# Fitting a nanobody to a SUKH-4 immunity protein

How can a binder grip a surface that mixes exposed hydrocarbon, acidic side chains and bare backbone? This site on a SUKH-4 immunity protein from Streptomyces has all three, spread over helix, strands and loops. Nonpolar groups need close-fitting cover, while polar groups need partners to replace the water they lose.

Target sequence: MASAPLRAPHAYPTTERMIMSNESIDEESPQFSMTQLHFRESVEDPRVPKYFDVPDEAIGSVYQALDFLEPVTIGAHGEFVKFGSTGLFGSILWDPRTGHVVQSGKSLEHVVLVNTNLERFSLCVRGLIERYPFDADEGGDSWDAAAQDVEDFLRHTDPEAYATEGNLWYELKWDIINGDFS

Starting nanobody (VHH) sequence: QVQLQESGGGLVQAGGSLRLSCTASGRTVSTLATGWFRQAPGKDREFVAAIRGRSGSTDNAGSVKGRFTISRDNAKNTVYLQMNSLKPEDTAVYYCAAQAFGRVSDADFYEYWGQGTQVTVSS

Predicted structure:
Amino acid sequence: MASAPLRAPHAYPTTERMIMSNESIDEESPQFSMTQLHFRESVEDPRVPKYFDVPDEAIGSVYQALDFLEPVTIGAHGEFVKFGSTGLFGSILWDPRTGHVVQSGKSLEHVVLVNTNLERFSLCVRGLIERYPFDADEGGDSWDAAAQDVEDFLRHTDPEAYATEGNLWYELKWDIINGDFS
Amino acid sequence: QVQLQESGGGLVQAGGSLRLSCTASGRTVSTLATGWFRQAPGKDREFVAAIRGRSGSTDNAGSVKGRFTISRDNAKNTVYLQMNSLKPEDTAVYYCAAQAFGRVSDADFYEYWGQGTQVTVSS
């Protein structure tokens, strides 16, 4: 299950050149890729895979893989495997009890469901990247339609991911409606 | 770096109104989600209301829905919390907070915080 690779983060190209009004902006568009993450030190838990294959990143601050898997305790919820980040302080983690992908905030006290498993998480990231740039050079009604298409895709790909308002995918809808993704 | 400054707190009688302001410096409020949280003595910090930076969509806690309204003025880089029909249980320190991306009702996703402004509602 957790076998998709994720390559290490590289220097981020979110510089002035990304906001070019001329042609060739597409050369800076994200491409979907997977990377393989390992723990820095072995984890002695038979429920936990030795490595995870996860998406490398998603658009902007939506998601980025770590360099290494990190065992993390989240309050009273127990042990998780952190494999990525969202925003400045958000964590993306895997729950060995359920196989769920969850997010938590800065204090690591609460969890919110993101996806029911790593495969569906990866499919959601892939689908998001394949739909980028959501007509980024044009405004108006095309942004509403793009947000609806992404929402329909996400709901079809992992229906339970929308059970809780305010998770990563729910908040992403608002960014797409505005024509911006970070 | 973003800095947030609350103002407008004070003492008010039950049933009265008060408007809190949160002025940002460093980044514009139109690129950040801005939330109000409050903390009464001996209680945990709780979500009050938030406005998303780009869309302008809002969320309110159930306990204040219909009484409090969050809004913004992009030209002044300021977010407002209009508080009507105030009750003694609204007494708290009110904090303004901002974040780039994350769950708007969850304090854990907010990177920037103001110092707080006291609101006291007398019965």

All structures and binding outcomes here are computed predictions, not measurements. Residues are numbered sequentially along each chain, without an antibody numbering scheme.

The nanobody meets the target through two loops, CDR2 and CDR3. Every change is in the binder, and each variant is built on and compared with the current lead, initially the starting design.

## 1. R54S + D108T

What happens when CDR2's R54 and CDR3's D108 both become small alcohols?

Predicted binding is reduced, and the variant has no reliable pose. In the current lead, R54 forms a salt bridge with target D180 and a backbone hydrogen bond to target N178, while D108 hydrogen-bonds to the target's K106–S107 loop. Both replacements remove a charge, and either could be responsible.

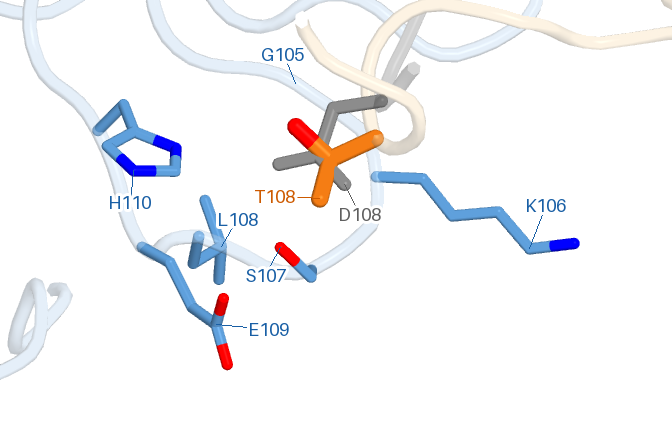
D108T beside target G105, K106 and S107, with the old side chain gray, the new one orange and target residues blue. Each close-up shows one of several predicted models, with close polar atoms joined by dashes; some don't hold up in repeat predictions, and the text doesn't count them.

## 2. R54I + E111Q

How do a hydrophobic residue at 54 and a neutral amide at CDR3 position 111 fare?

The pair reduces predicted binding and leaves the placement uncertain. Isoleucine cannot reproduce the binder's salt bridge to target D180. Glutamine keeps the length of E111, which lies against target L88 and F89, but drops its charge. The two effects cannot be separated.

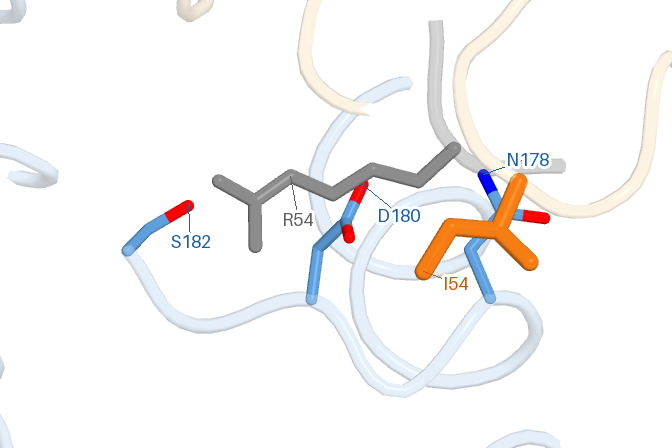
R54I with target N178, D180 and S182.

## 3. D108R + Y110F

What follows from reversing the charge at 108 and removing the hydroxyl at 110?

Predicted binding is reduced, with no dependable complex to inspect. Arginine is long and positive, plausibly an awkward substitute for a short acid beside target K106. Binder Y110 only grazes target F89, but its change may also contribute.

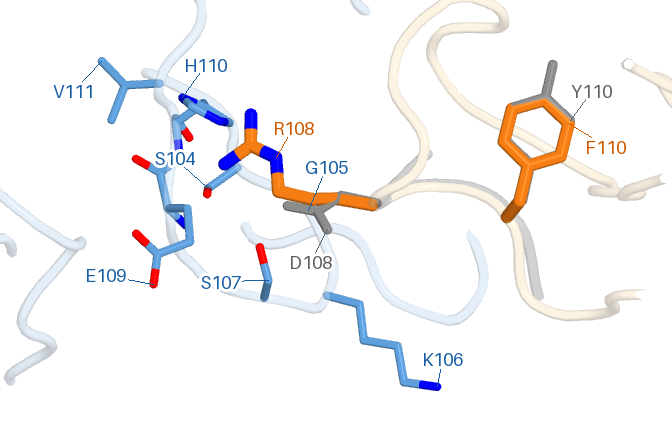
D108R + Y110F laid onto the earlier design's pose, with target S104 through S107 among the residues drawn.

## 4. S55F + D108N

What do an aromatic ring in CDR2 and an amide at 108 do?

They reduce predicted binding, and no convincing pose emerges. Binder S55 sits at the fringe of target W174 and N178, where phenylalanine may lack room. Asparagine preserves the shape of D108 but replaces an accepting oxygen with a donor group, which could disturb its hydrogen bonding to target S107.

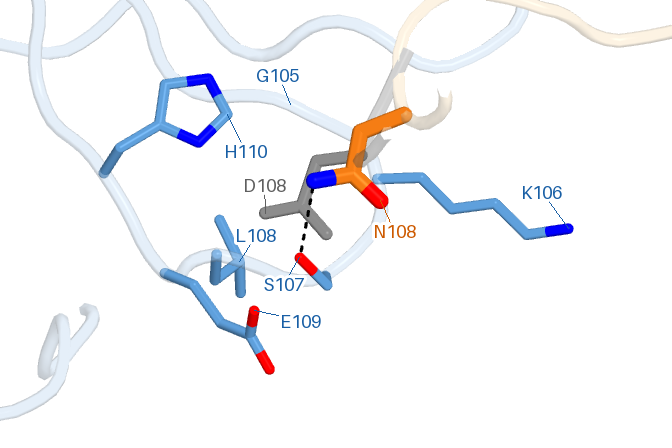
D108N with target G105, K106 and S107.

## 5. F109L + Y112R

How does CDR3 respond when two aromatics become leucine and arginine?

Predicted binding is reduced, and the model cannot place the binder with confidence. Binder F109 rests on target S104 and G105, where small residues expose backbone that a flat ring may cover better than leucine does. Binder Y112 only brushes target L88, a neighbor that offers arginine no complementary charge.

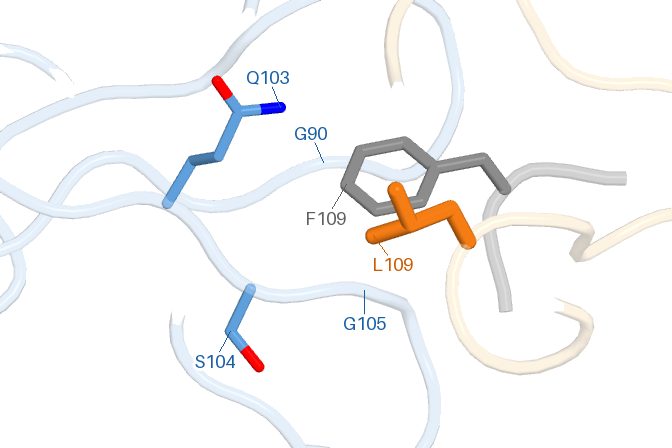
F109L with target G90, Q103, S104 and G105.

## 6. E111Y

What is the effect of tyrosine at 111?

This single change reduces predicted binding. Binder E111 leans on target L88 and F89, so an aromatic might seem a natural partner, yet the variant has no trustworthy pose. Nonpolar neighbors do not guarantee space for a ring, and losing the charge may also matter.

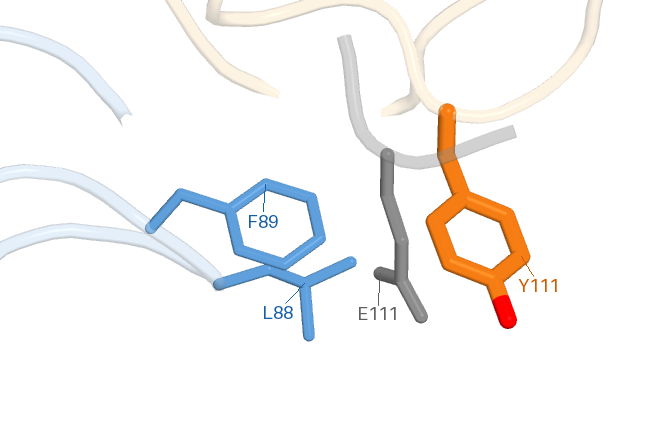
E111Y with target L88 and F89.

## 7. F109L + Y110L

What happens with leucine at both 109 and 110?

The outcome is reduced predicted binding and an unresolved placement. The binder gives up the ring lying on target S104 and G105, along with the one near target F89. Both F109L variants fall behind, which suggests a preference for an aromatic at 109, although neither isolates it.

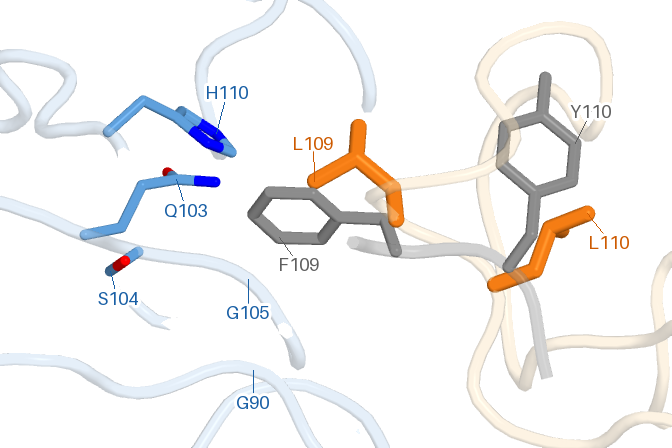
F109L + Y110L with target G90, Q103, S104, G105 and H110.

## 8. E111D

How does a shorter acid perform at 111?

Predicted binding is reduced, again without a reliable pose. Aspartate keeps the charge but has one less methylene to lay against target L88 and F89. Taken with the tyrosine result, this suggests that the position suits glutamate's particular reach and flexibility, and that charge alone is insufficient.

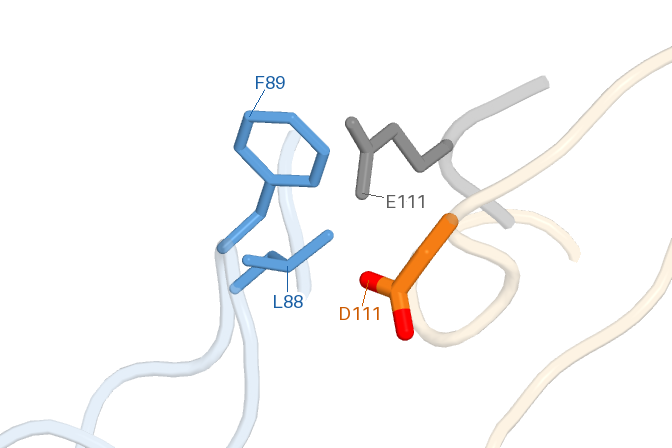
E111D with target L88 and F89.

## 9. A100D

What does adding an acid at CDR3 position 100 do?

It improves predicted binding, and this variant becomes the current lead. Neither alanine nor aspartate makes a steady target contact here, but binder D108 now also packs against target K106. The new side chain may act by adjusting the shape of CDR3, though the contacts do not establish that.

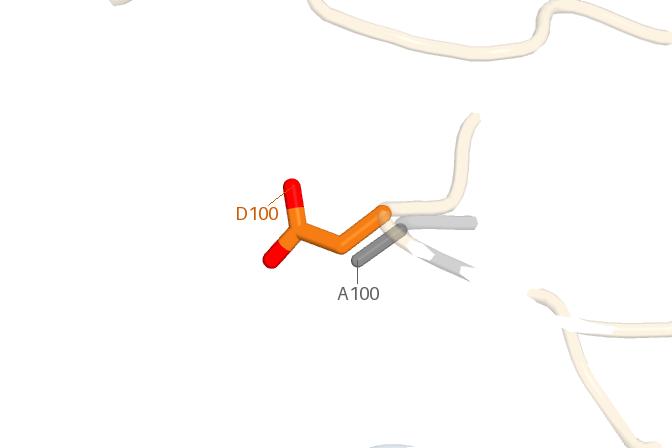
A100D, with no target residue close enough to be drawn.

## 10. G53S + F109W

How do serine at CDR2 position 53 and a larger aromatic at 109 fare together?

Predicted binding is improved, and both changes are carried forward. In the current lead F109 covers target G90, S104 and G105; tryptophan keeps these and extends to T86 and Q103. Binder D108 also gains a hydrogen bond to the backbone of target K106.

In CDR2, G53's faint touch on target N178 gives way to no steady contact for serine, and R54 loses its salt bridge to target D180. The broader ring is an appealing explanation for the gain, but serine could contribute by restricting the loop.

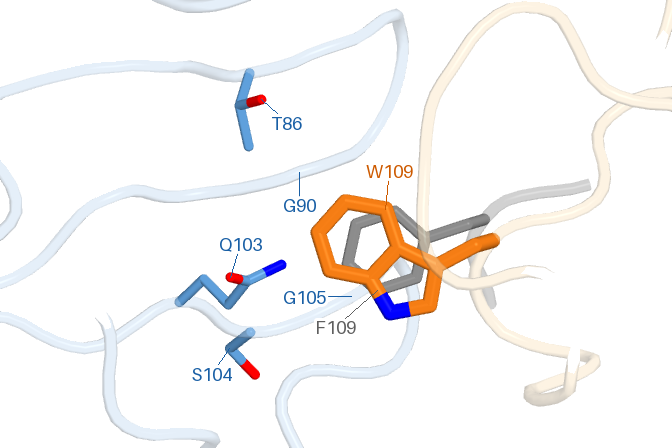
F109W with target T86, G90, Q103, S104 and G105.

## 11. R52H

What happens when histidine replaces arginine at CDR2 position 52?

Predicted binding is sharply reduced, with no credible pose. Binder R52 forms a salt bridge with target E171 and lies against target W174. Histidine is shorter and mostly neutral, so it probably cannot serve both the acid and the aromatic ring.

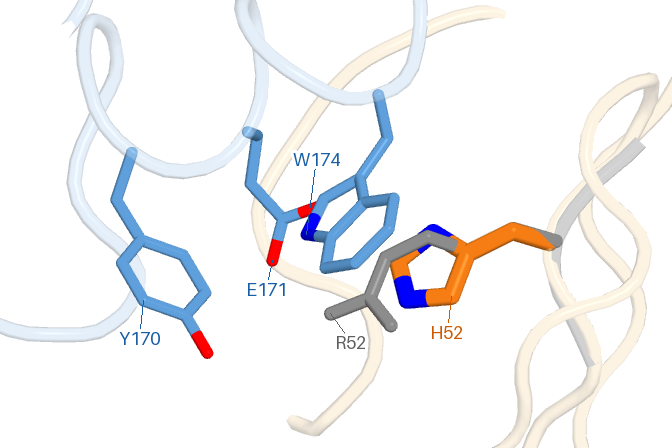
R52H laid onto the earlier design's pose, with target Y170, E171 and W174.

## 12. S53F + Y110P

What comes of phenylalanine at 53 and proline at 110?

Predicted binding is greatly reduced, and the placement becomes uncertain. Binder S53 has no steady contact and Y110 merely skims target F89, so lost contacts explain little. Phenylalanine could crowd CDR2, or proline could distort the backbone next to binder W109.

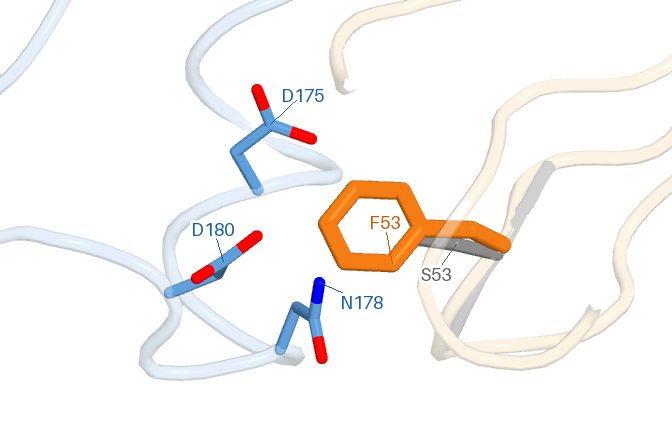
S53F laid onto the earlier design's pose, with target D175, N178 and D180.

## 13. S57R + R103L

How does the design respond to gaining an arginine in CDR2 and losing one in CDR3?

The result is strongly reduced predicted binding, without a dependable pose. Binder S57 fits against target W174, where arginine adds considerable bulk. Binder R103 packs on target V112 and G166 and hydrogen-bonds to the G166 backbone, a bond that leucine's side chain cannot make. Either change could account for the loss.

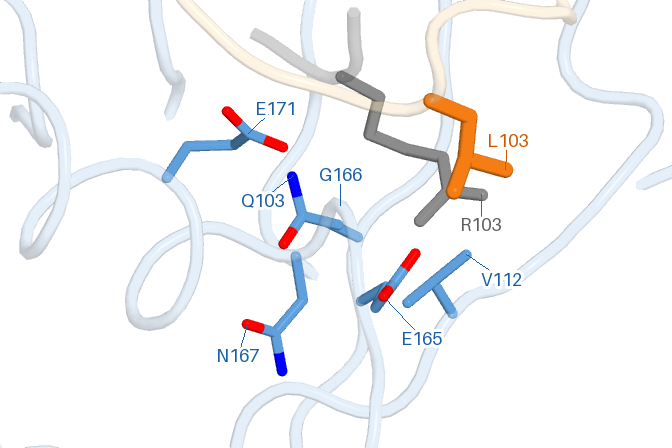
R103L with target Q103, V112, G166 and E171.

## 14. R54K + V104I

What do two conservative changes, one in each loop, achieve?

They improve predicted binding, and both enter the current lead. By this stage R54 has no steady target contact, whereas lysine packs against target N178 and D180 and restores the backbone hydrogen bond to N178. Its slimmer tip may fit more easily, although no salt bridge appears.

Binder I104 packs on target E171 just as valine does, and binder D100 and Y112 now settle against target L88. The credit belongs to the pair.

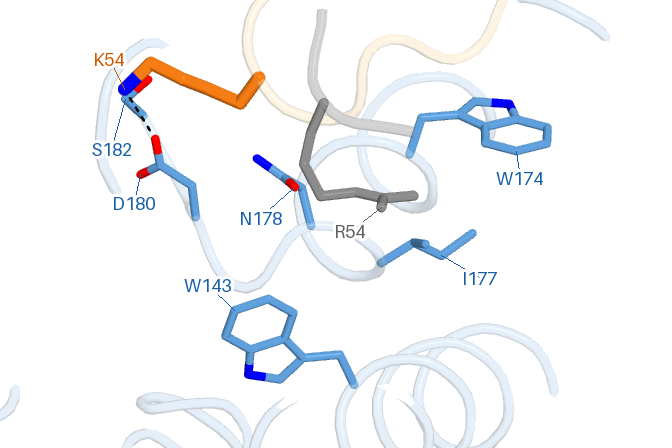
R54K with target W174, N178, D180 and S182.

## 15. Y110F

What is the effect of removing only the hydroxyl at 110?

Predicted binding is reduced. Tyrosine grazes target F89, and phenylalanine grazes both F89 and K106, so little differs locally. However, binder D100 and Y112 lose their packing on target L88, suggesting that the hydroxyl helps hold CDR3 in shape.

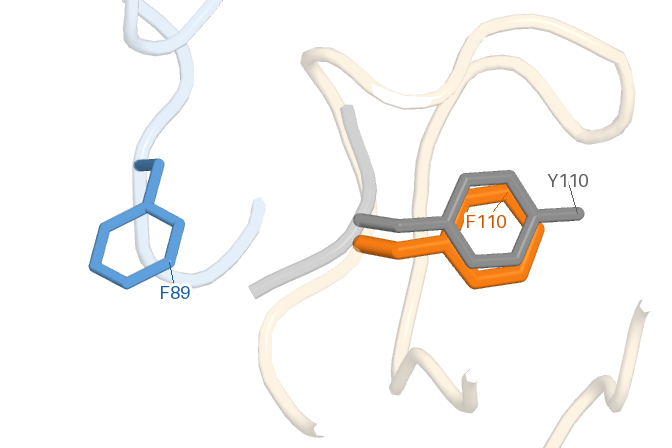
Y110F with target F89.

## 16. R52K + R103K

What happens when lysine replaces the arginines at 52 and 103?

Predicted binding is reduced by a wide margin, and no reliable pose remains. Charge is preserved, but lysine lacks arginine's flat, branched tip. That shape may matter for R52 against target E171 and W174, for R103 at the backbone of target G166, or for both.

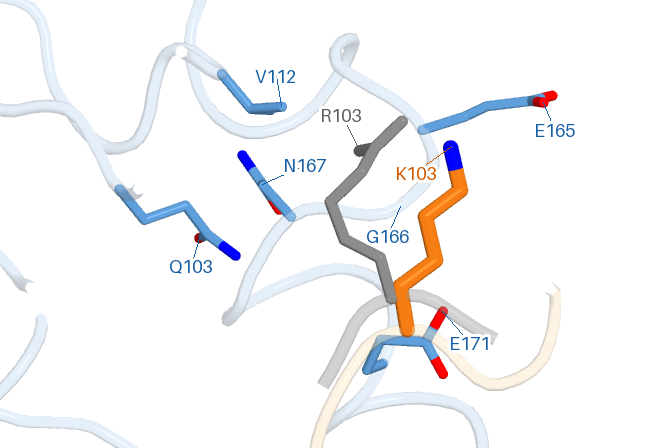
R103K with target Q103, V112, G166 and E171.

## 17. D100E + F101L

How do a longer acid at 100 and leucine at 101 fare?

Predicted binding is greatly reduced. Binder F101 nests among target V62, L168, E171 and L172, while leucine instead touches S61 and G87. Glutamate at 100 loses aspartate's contact with target L88, and binder Y112 loses that contact too. A new hydrogen bond from binder S55 to target N178 does not compensate. Leaving the hydrophobic patch is a likely cost, though F101L is not tested alone.

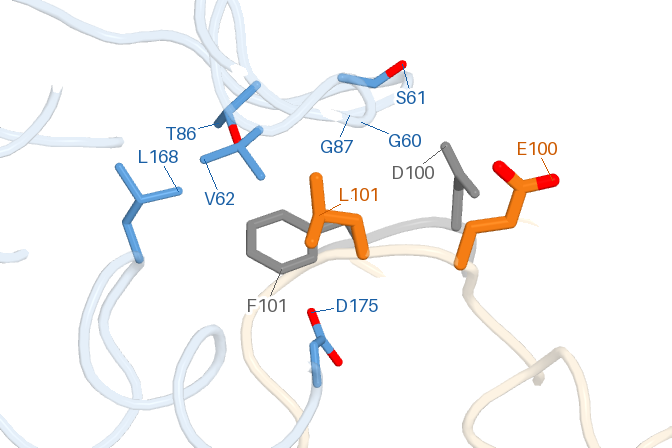
D100E + F101L with target S61, V62, G87 and L168.

## 18. S57R

What does arginine at 57 do by itself?

It sharply reduces predicted binding. Arginine still touches target W174, as serine does, and binder S53, K54 and S55 gain hydrogen bonds to target D180, the G179 backbone and N178, respectively. Yet binder D100 and Y112 lose target L88. The extra bulk may shift the nanobody toward its CDR2 contacts at CDR3's expense. This result also means that variant 13 cannot establish a penalty for R103L.

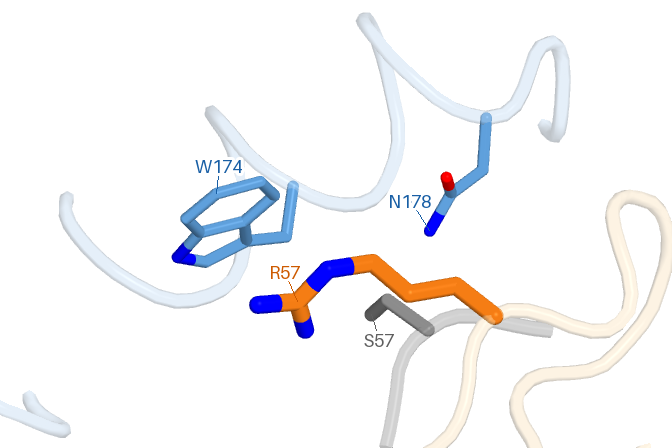
S57R with target W174 and N178.

## What this target wants from a binder

The best design is variant 14, carrying G53S + R54K + A100D + V104I + F109W. Its predicted binding is greatly improved over the start, and its modelled interface is moderately confident.

Final sequence: QVQLQESGGGLVQAGGSLRLSCTASGRTVSTLATGWFRQAPGKDREFVAAIRSKSGSTDNAGSVKGRFTISRDNAKNTVYLQMNSLKPEDTAVYYCAAQDFGRISDADWYEYWGQGTQVTVSS

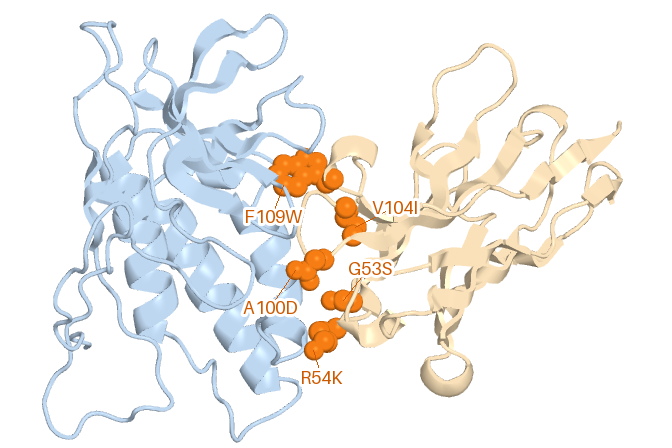
The whole final complex, with the target pale blue, the binder pale orange and side chains that differ from the start as orange spheres.

In CDR2, the predictions favor arginine at 52 to pair with target E171 and lie on W174, with a small residue at 57 against the same ring. Lysine at 54 suits target N178 and D180, though its support comes from a paired change.

In CDR3, they favor F101 on the target's V62, L168 and L172 patch, and a broad aromatic at 109 over target G90 and Q103–G105. Binder R103 and D108 supply hydrogen bonds around target G166 and K106–S107. These preferences rest on contacts and paired changes. Single changes more directly support aspartate at 100, tyrosine at 110 and glutamate at 111, on the side of the interface near target L88 and F89.

The predictions argue against histidine at 52, arginine at 57, phenylalanine at 110, and aspartate or tyrosine at 111. They also warn against assuming that a similar side chain is interchangeable, or that extra hydrogen bonds in one loop will repay lost packing in the other.